# Substitutions in a minibinder against Pseudoalteromonas CoA pyrophosphatase

The target was CoA pyrophosphatase from Pseudoalteromonas.

Target sequence: MRFAEFVSRFMLYTQSGVNTYSPMKLRQSAVLVPVVNIDDQAHLLLCKRPTYLKHHPGQICFPGGKVDPDDRSVVHTALRECHEELDIPVENVTILGQIEPIDTTTGFSISPIIATLNWPLSIKPNPGEVEATFLISLEEAMKPSNWSQIKVPVKHRTITVNGKMTEQGLLWGATAKIMHNLFERIS

Starting binder sequence: MTREELKSLVNELVKMYEGEEDNSDFVEWLKKNLTPEEFKEFKEMLEEYVEEEAKKGRLFKNR

Here is the predicted structure of the unmutated complex.
């Protein structure tokens, strides 16, 4: 998808009158969904978690984290976490808006904050939180044929997920759901 | 509607977006009141605006 087309479609998005609010007792979190312009084409910036971490080792995610007591909004959470994890100054980020939160099986509600970044940009990943960053083409990710049903081991069982293979591994779970919800909004 | 009037509607949407205003009612009004041909032209003009501002690094700089 062309970058200008993506931005324009997102600006013209109107949500139907359906209430999508999650239960109040979930812990709140936010991610920044960074969209960049490369040769007039929209791309998503993604992170890979270090493989040595206890929780979600090597998983592909957007920059983000838990809402802190001093955060003014989920937008401030997303910007703060993005700056901490990638050293991206807030002045390089343009907020487009928010899409519906998703609930995780781990007791979190994730607020996805859609944004654009000035590009190219020098990214300095925090090595304690981010092993690598990479880009995926929005157009390629929107093709259903690039997603498949994949079995993933979870604790003491195997589950089947809708996943996409990337240069940094399998994209699935909450990250994939955020992407699919974004794709529905711009279709 | 004239091209100049459609351009004015594009500028209004951009201004609402830069002001972080809820634009849902305005967008619904556009969908109801523009013909399909006018709405297509409006979308093309909006894309041209976004493309030019993004290339200059100015997209929504007033937000």
């Amino acid at each position: 998808m062309r970058f200008a087309e993506f931005v324009s479609r997102f600006m013209l998005y109107t949500q139907s009158g359906v209430n999508t609010y999650s239960p109040m007792k979930l812990r709140q979190s936010a991610v920044l969904v960074p969209v960049v312009n490369i040769d007039d084409q929209a791309h998503l910036l993604l992170c890979k978690r270090p493989t040595y971490l206890k929780h979600h080792p090597g998983q592909i995610c957007f920059p983000g984290g838990k809402v802190d007591p001093d955060d003014r909004s989920v937008v401030h959470t997303a910007l703060r976490e993005c700056h901490e994890e990638l050293d991206i100054p807030v002045e390089n980020v343009t907020i487009l808006g928010q899409i519906e939160p998703i609930d995780t099986t781990t007791g979190f509600s994730i607020s996805p904050i859609i944004a654009t970044l000035n590009w190219p940009l020098s990214i300095k990943p925090n090595p304690g939180e981010v092993e690598a960053t990479f880009l995926i083409s929005l157009e390629e990710a929107m093709k259903p044929s690039n997603w498949s049903q994949i079995k993933v081991p979870v604790k003491h069982r195997t589950i089947t997920v809708n996943g996409k293979m990337t240069e940094q591994g399998l994209l699935w779970g909450a990250t994939a759901k955020i992407m699919h919800n974004l794709f529905e909004r711009i279709s | 509607m004239t091209r100049e009037e459609l351009k004015s509607l594009v500028n209004e949407l951009v201004k609402m977006y830069e002001g972080e205003e809820d634009n849902s009612d305005f967008v619904e009004w556009l969908k109801k009141n523009l013909t399909p041909e006018e709405f297509k032209e409006f979308k093309e003009m909006l894309e041209e605006y976004v493309e030019e501002e993004a290339k200059k690094g100015r997209l929504f700089k007033n937000r």

All structures and binding outcomes described here were predicted by computation, and none was measured.

## Phe60Gly

Binder Phe60, in the C-terminal loop, lay against target Val7, Met11, Thr94 and Leu96. Replacing it with glycine weakened predicted binding, and the starting design remained the running best. Gly60 only grazed target Thr94 and Ile95, and binder Leu13 lost contact with target Met11. Removing the ring probably left this largely hydrophobic patch uncovered.

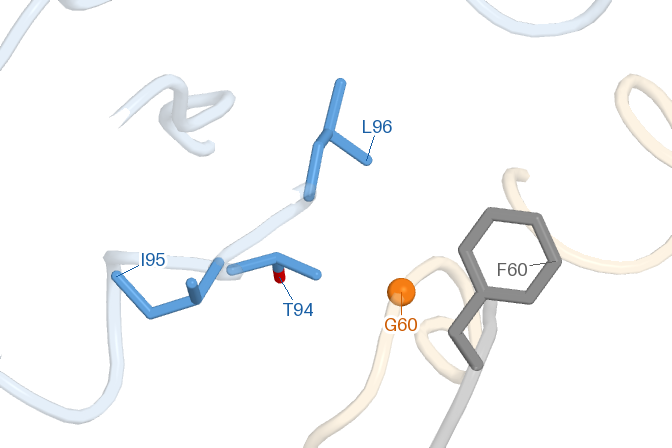
Phe60Gly near target Thr94, Ile95 and Leu96, with the old binder laid onto the new pose (old side chain gray, new side chain orange, target residues blue). In every panel, a dashed line is a polar contact in that particular model; the text counts only contacts that most of the models share.

## Glu28Pro and Arg63Tyr

Binder Glu28, in helix 2, hydrogen-bonded to target Thr14, and the binder's terminal Arg63 to the backbone of target Ile95. Substituting proline and tyrosine, respectively, gave a predicted loss, and neither was kept. Neither new residue held a lasting contact with the target. The missing hydrogen bonds, or strain from proline within a helix, may have been responsible.

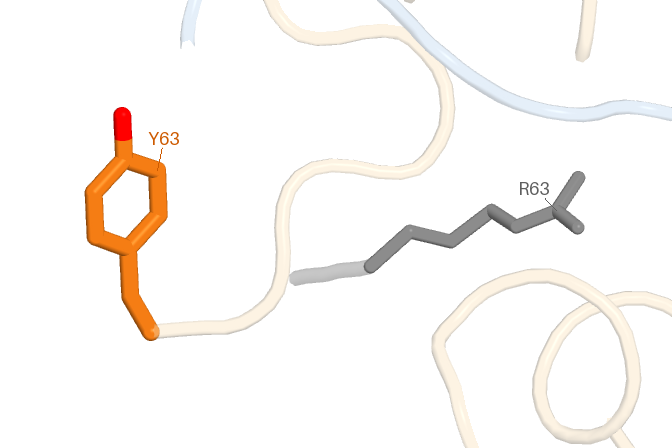
Arg63Tyr, with the old binder laid onto the new pose and no target residue near enough to draw.

## Ser24Asn and Lys55Arg

Binder Ser24, in helix 2, brushed target Thr14, and binder Lys55, in helix 3, just reached target Asp40. With asparagine and arginine in their places, predicted binding was stronger, and this variant became the running best. Asn24 rested on target Thr14 and hydrogen-bonded to the backbone of target Gln15, whereas Arg55 made no persistent contact. Binder Lys31 and Lys61 gained hydrogen bonds to the target's Leu12 backbone and Thr94, respectively. The longer reach of the amide plausibly helped, although neither substitution was tested alone.

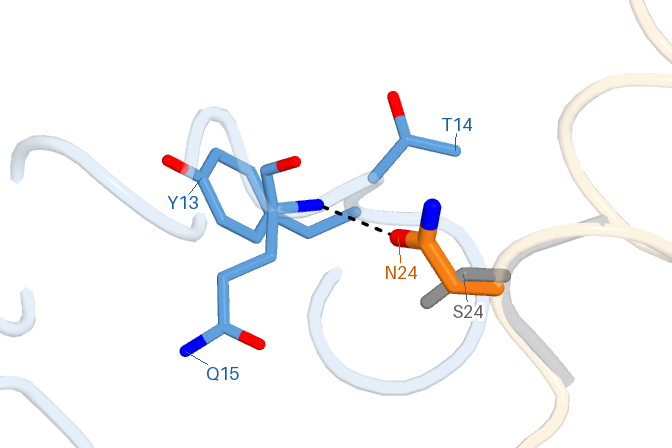
Ser24Asn beside target Tyr13, Thr14 and Gln15.

## Glu18Ala

Binder Glu18, in helix 1, had no regular contact with the target. Alanine left predicted binding essentially unchanged and was not adopted. Ala18 also stayed off the target, suggesting that this side chain mattered little to the interface.

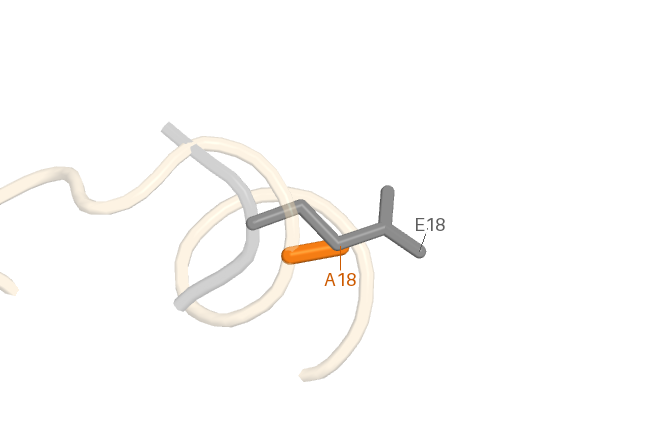
Glu18Ala, with no target residue close enough to show.

## Glu28Phe and Leu59Ser

Binder Glu28 touched and hydrogen-bonded to target Thr14, while binder Leu59, in the C-terminal loop, skimmed target Phe3, Val7 and Thr94. The two substitutions produced a large predicted loss and were discarded. The variant could not be placed reliably on the target, so there were no contacts from which to explain the result.

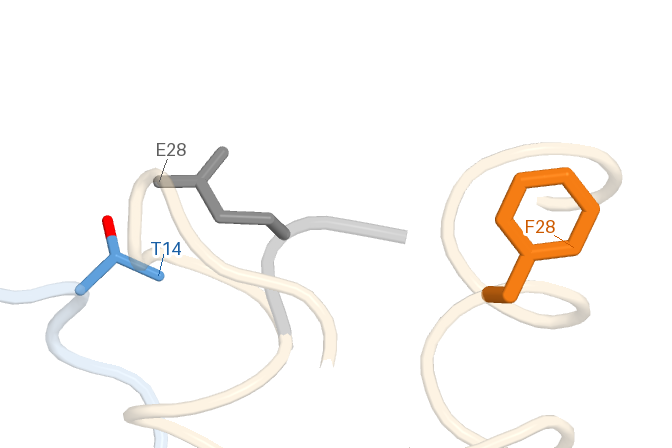
Glu28Phe near target Thr14, with the variant laid onto the earlier design's pose.

## Val27Gln, Gly57Asn and Leu59Glu

Binder Val27, in helix 2, sat against target Leu12 and Thr14. In the binder's loop, Gly57 lightly touched target Asn118, and Leu59 target Phe3, Val7 and Thr94. Predicted binding was much weaker with the three substitutions, and the running best stood. The binder shifted: Gln27 still met target Leu12 and hydrogen-bonded to the target's Met11 backbone, but Asn24, Asn57 and Glu59 were disengaged. Polar groups may have been poorly suited to the hydrophobic surroundings of positions 27 and 59.

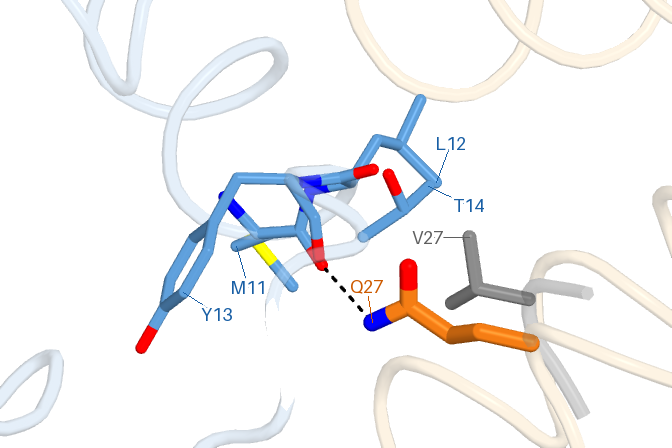
Val27Gln with target Met11, Leu12, Tyr13 and Thr14.

## Asn23Phe, Glu28Asn and Lys61Trp

In binder helix 2, Asn23 grazed target Met11 and Glu28 hydrogen-bonded to target Thr14. The binder's loop residue Lys61 hydrogen-bonded to target Thr94 and the Glu91 backbone. Changing all three brought a large predicted loss, and none was retained. Asn28 preserved the Thr14 bond, Phe23 contacted Met11, and Trp61 covered target Met11, Thr94 and Leu96. Binder Leu13 and Leu46, however, came away from Met11, so the new rings may have displaced existing packing.

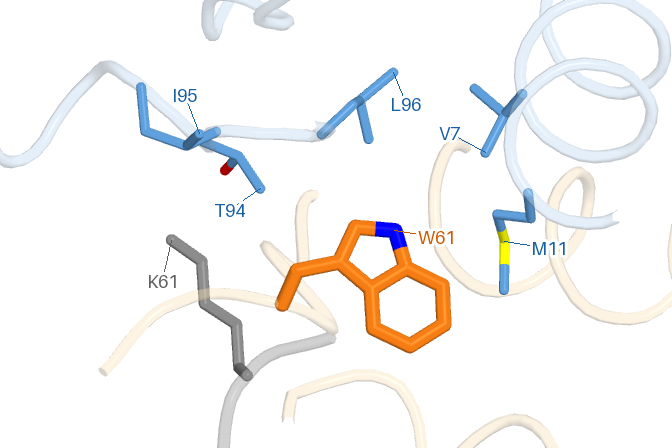
Lys61Trp near target Val7, Met11, Thr94 and Leu96, with the old binder laid onto the new pose.

## Gly57Ser and Leu59Met

Binder Gly57 made marginal contact with target Asn118, as did binder Leu59 with target Phe3, Val7 and Thr94. Serine and methionine weakened predicted binding greatly and were dropped. Ser57 still brushed Asn118 and Met59 settled against Phe3 and Val7, but binder Lys61 lost its hydrogen bonds. The loop's shape may have depended on glycine's backbone freedom or on leucine's fit.

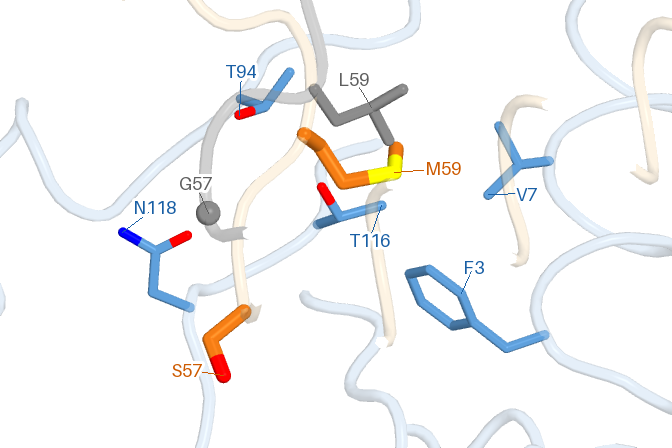
Leu59Met and Gly57Ser with target Phe3, Val7, Thr94, Thr116 and Asn118.

## Leu59Val and Phe60Tyr

This variant shortened binder Leu59, loosely touching target Phe3, Val7 and Thr94, and added a hydroxyl to binder Phe60, seated on target Val7, Met11, Thr94 and Leu96. The predicted loss was large, leaving the running best in place. Both new residues packed only against Thr94, to which the Tyr60 backbone also hydrogen-bonded. The hydroxyl may have been hard to bury in the hydrophobic patch, though its effect could not be separated from the valine's.

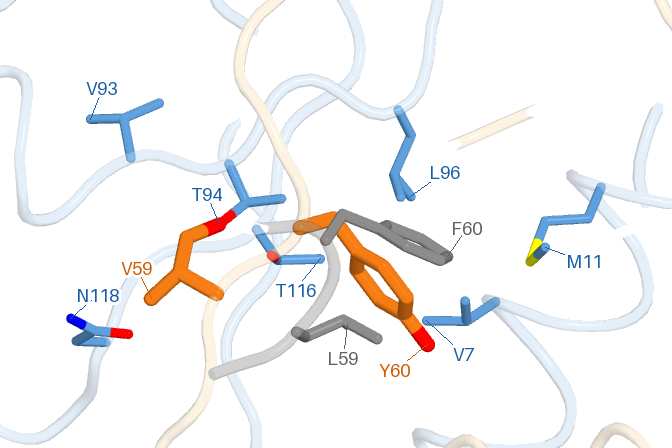
Phe60Tyr and Leu59Val among target residues including Val7, Met11, Thr94 and Leu96.

## Tyr17Leu, Asn24Asp and Glu51Val

Binder Tyr17, in helix 1, lay on target Met11 and Leu96, and binder Asn24 engaged target Thr14 and Gln15. Binder Glu51, in helix 3, formed a salt bridge with target Arg2 but was also near the like-charged target Asp40. The triple variant was predicted to bind far more weakly and was set aside. Leu17 kept only Met11, Asp24 lost its contacts, and Val51 merely brushed target Ala4. Each could have contributed, since leucine is smaller, charged aspartate lacks the amide's hydrogen-bond donor, and valine cannot form a salt bridge.

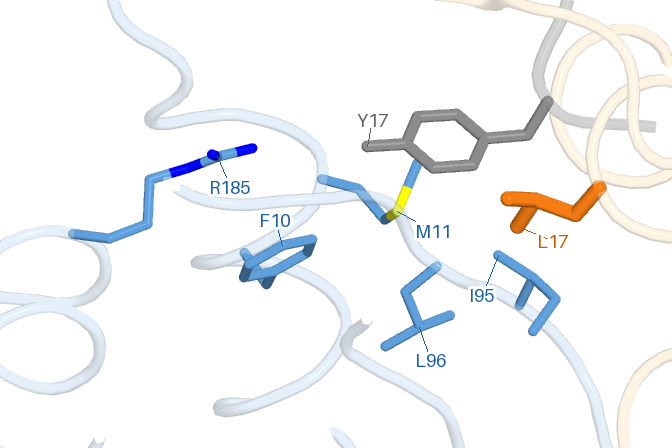
Tyr17Leu with target Phe10, Met11, Ile95, Leu96 and Arg185.

## Glu20Gln

Binder Glu20, in the loop after helix 1, had no stable target contact. Glutamine gave a predicted gain and was carried into the new running best. Gln20 likewise lacked a steady partner, and binder Lys61 lost its hydrogen bonds, so the contacts did not explain the gain. Removing a negative charge may have acted at longer range.

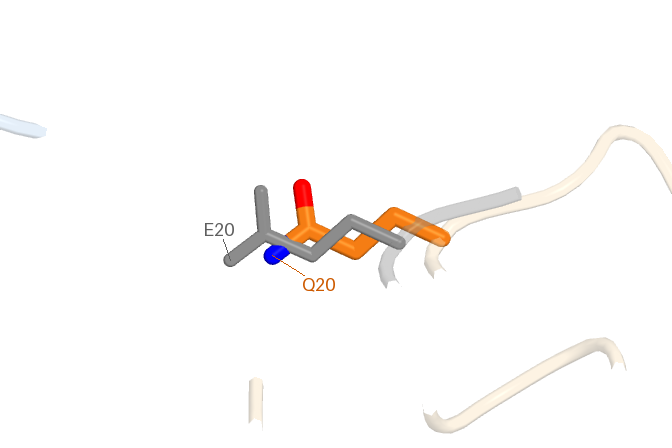
Glu20Gln, with no target residue within drawing distance.

## Met16Phe, Gly19Tyr and Asn23Pro

Met16 and Gly19, in binder helix 1, did not engage the target, and binder Asn23 only skimmed target Met11. Together the substitutions strengthened predicted binding, and the variant became the running best. None of the new residues made lasting target contact, but binder Gln20 now hydrogen-bonded to the backbone of target Ile95, which binder Arg63 released. The effect was probably indirect, perhaps through proline stiffening the start of helix 2 or the rings supporting the fold.

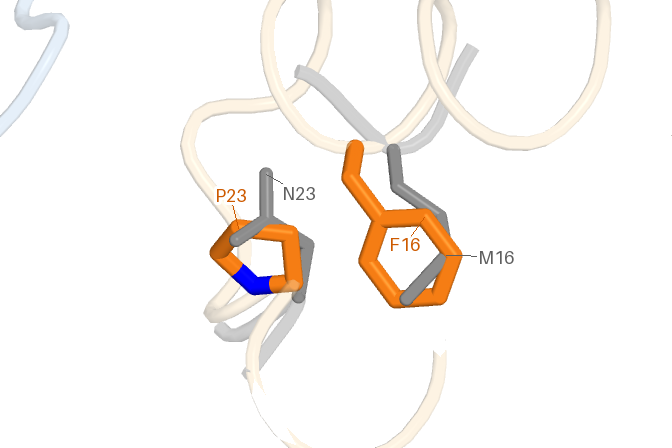
Asn23Pro and Met16Phe, with the old binder laid onto the new pose and no target residue close enough to draw.

## Lys7Glu, Asn11Glu and Glu38Asp

Binder Lys7 and Asn11, in helix 1, and Glu38, in helix 3, lay outside the interface. Predicted binding was about the same after these substitutions, and the running best was retained. The new residues found no target partners either, suggesting that these sites tolerated acidic side chains.

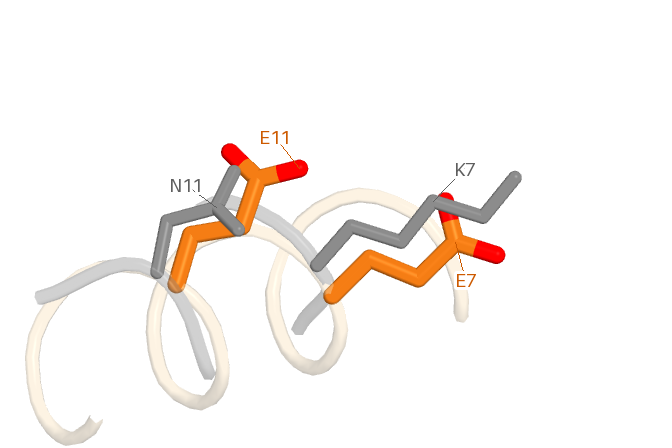
Lys7Glu and Asn11Glu, with no target residue near enough to appear.

## Phe39Ile and Leu59Val

Binder Phe39, in helix 3, grazed target Leu12, and binder Leu59 now rested on target Phe3. A large predicted loss followed their replacement, and the variant was rejected. Ile39 had no sustained contact, while Val59 met target Phe3 and Thr116. Binder Gln20 lost its hydrogen bond, and binder Arg55 lost a salt bridge it had by then formed with target Asp40. The smaller, β-branched residues may have disturbed the binder's internal packing or loop geometry.

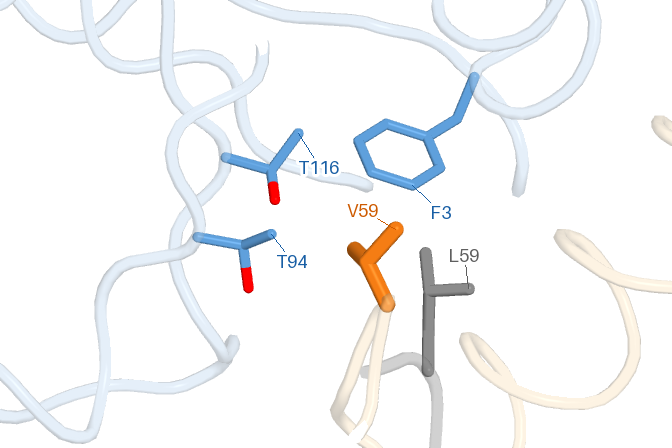
Leu59Val beside target Phe3, Thr94 and Thr116.

## Tyr17Phe and Glu28Ile

Binder Tyr17 contacted target Met11 and Leu96 and hydrogen-bonded to the Met11 backbone, while binder Glu28 now only brushed target Thr14. The substitutions made no appreciable difference to predicted binding and were not carried forward. Phe17 retained just the Met11 packing, and binder Gln20 lost its hydrogen bond, but binder Ile28 and Lys31 both engaged Thr14. Gains around that threonine may have offset the losses.

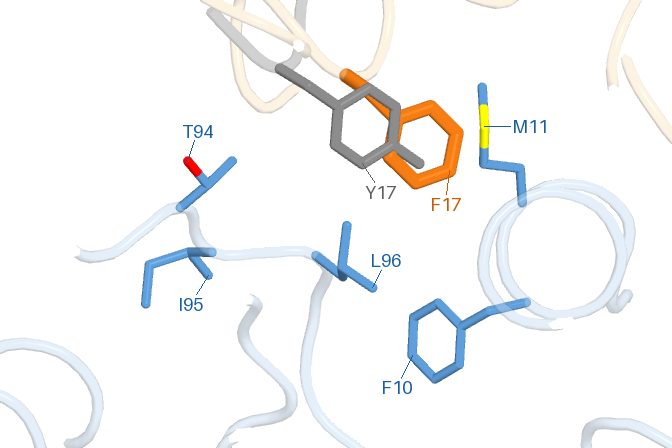
Tyr17Phe with target Phe10, Met11, Thr94, Ile95 and Leu96.

## Leu13Ile and Leu59Phe

Binder Leu13, in helix 1, touched target Met11, and binder Leu59 touched target Phe3. With isoleucine and phenylalanine, predicted binding was far weaker, so the running best stood. Ile13 kept its contact, but Phe59 moved onto target Val7, Thr94 and Leu96. Binder Phe60 lost Val7, and the binder's Gln20 hydrogen bond and Arg55 salt bridge disappeared. The adjacent rings may have competed for one patch.

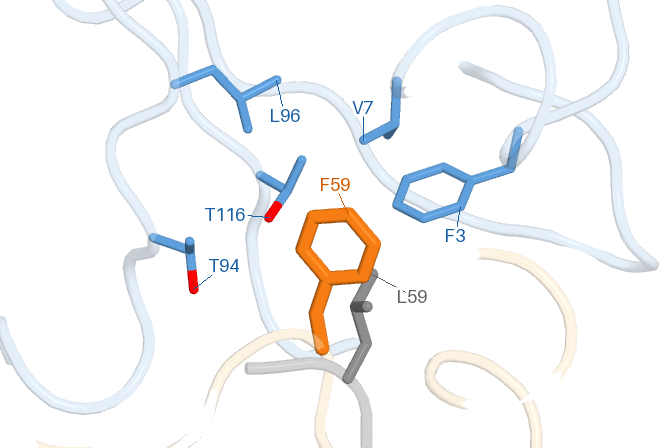
Leu59Phe with target Phe3, Val7, Thr94, Leu96 and Thr116.

## Tyr17Val and Glu47Asn

Binder Tyr17 spanned target Met11 and Leu96, and binder Glu47, in helix 3, lay against target Ala4 and Glu5. The variant showed a predicted loss and was not kept. Asn47 gained hydrogen bonds to target Glu5 and Ser8, but Val17 lacked tyrosine's Leu96 contact and its bond to the Met11 backbone. Phenylalanine had given up the same interactions without a net loss, so ring bulk may have mattered, although the accompanying substitutions differed.

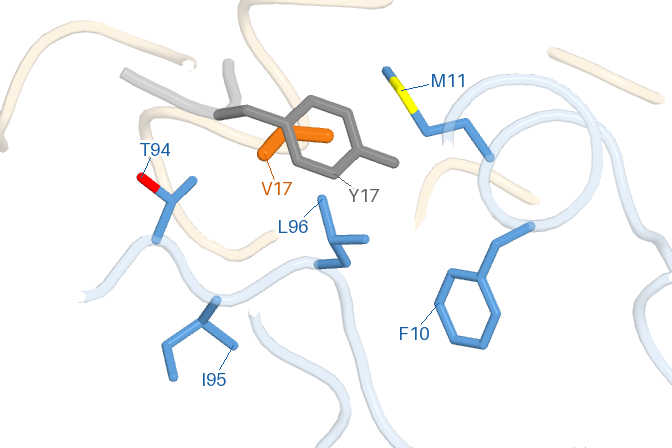
Tyr17Val with target Phe10, Met11, Thr94, Ile95 and Leu96.

## The overall best design and what the predictions favored

The overall best design combined Met16Phe, Gly19Tyr, Glu20Gln, Asn23Pro, Ser24Asn and Lys55Arg. Its interface was modelled with confidence, and its predicted binding was much stronger than that of the starting design.

Final binder sequence: MTREELKSLVNELVKFYEYQEDPNDFVEWLKKNLTPEEFKEFKEMLEEYVEEEARKGRLFKNR

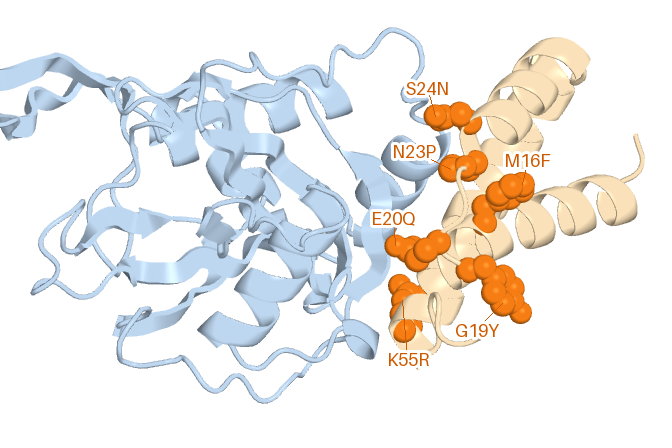
The final complex, with the target pale blue, the binder pale orange and side chains that differ from the start as orange spheres.

The predictions favored hydrophobic cover for the target's N-terminal helix and the neighboring strand. Binder Leu13, Tyr17, Leu46 and Phe60 surrounded target Met11, while binder Val27, Phe42, Lys43 and Leu46 met target Leu12. Binder Val50 covered target Ala4 and Val7, and binder Ala54 and Leu59 covered target Phe3. The clearest case was for phenylalanine at binder position 60, which also reached target Thr94 and Leu96. An aromatic ring at 17 and leucine at 59 appeared preferable too. Every variant replacing Leu59 suffered a large predicted loss, though always alongside other substitutions.

At the rim, the favored design used neutral amides to reach the target backbone, pairing binder Gln20 with target Ile95 and binder Asn24 with target Gln15. It also matched charges, with binder Glu51 opposite target Arg2 and binder Arg55 opposite target Asp40. The predictions argued against stripping the ring from binder position 60 and, less directly, against polar residues at 27 or 59 and extra rings at 59 or 61, where new contacts came at the expense of existing ones.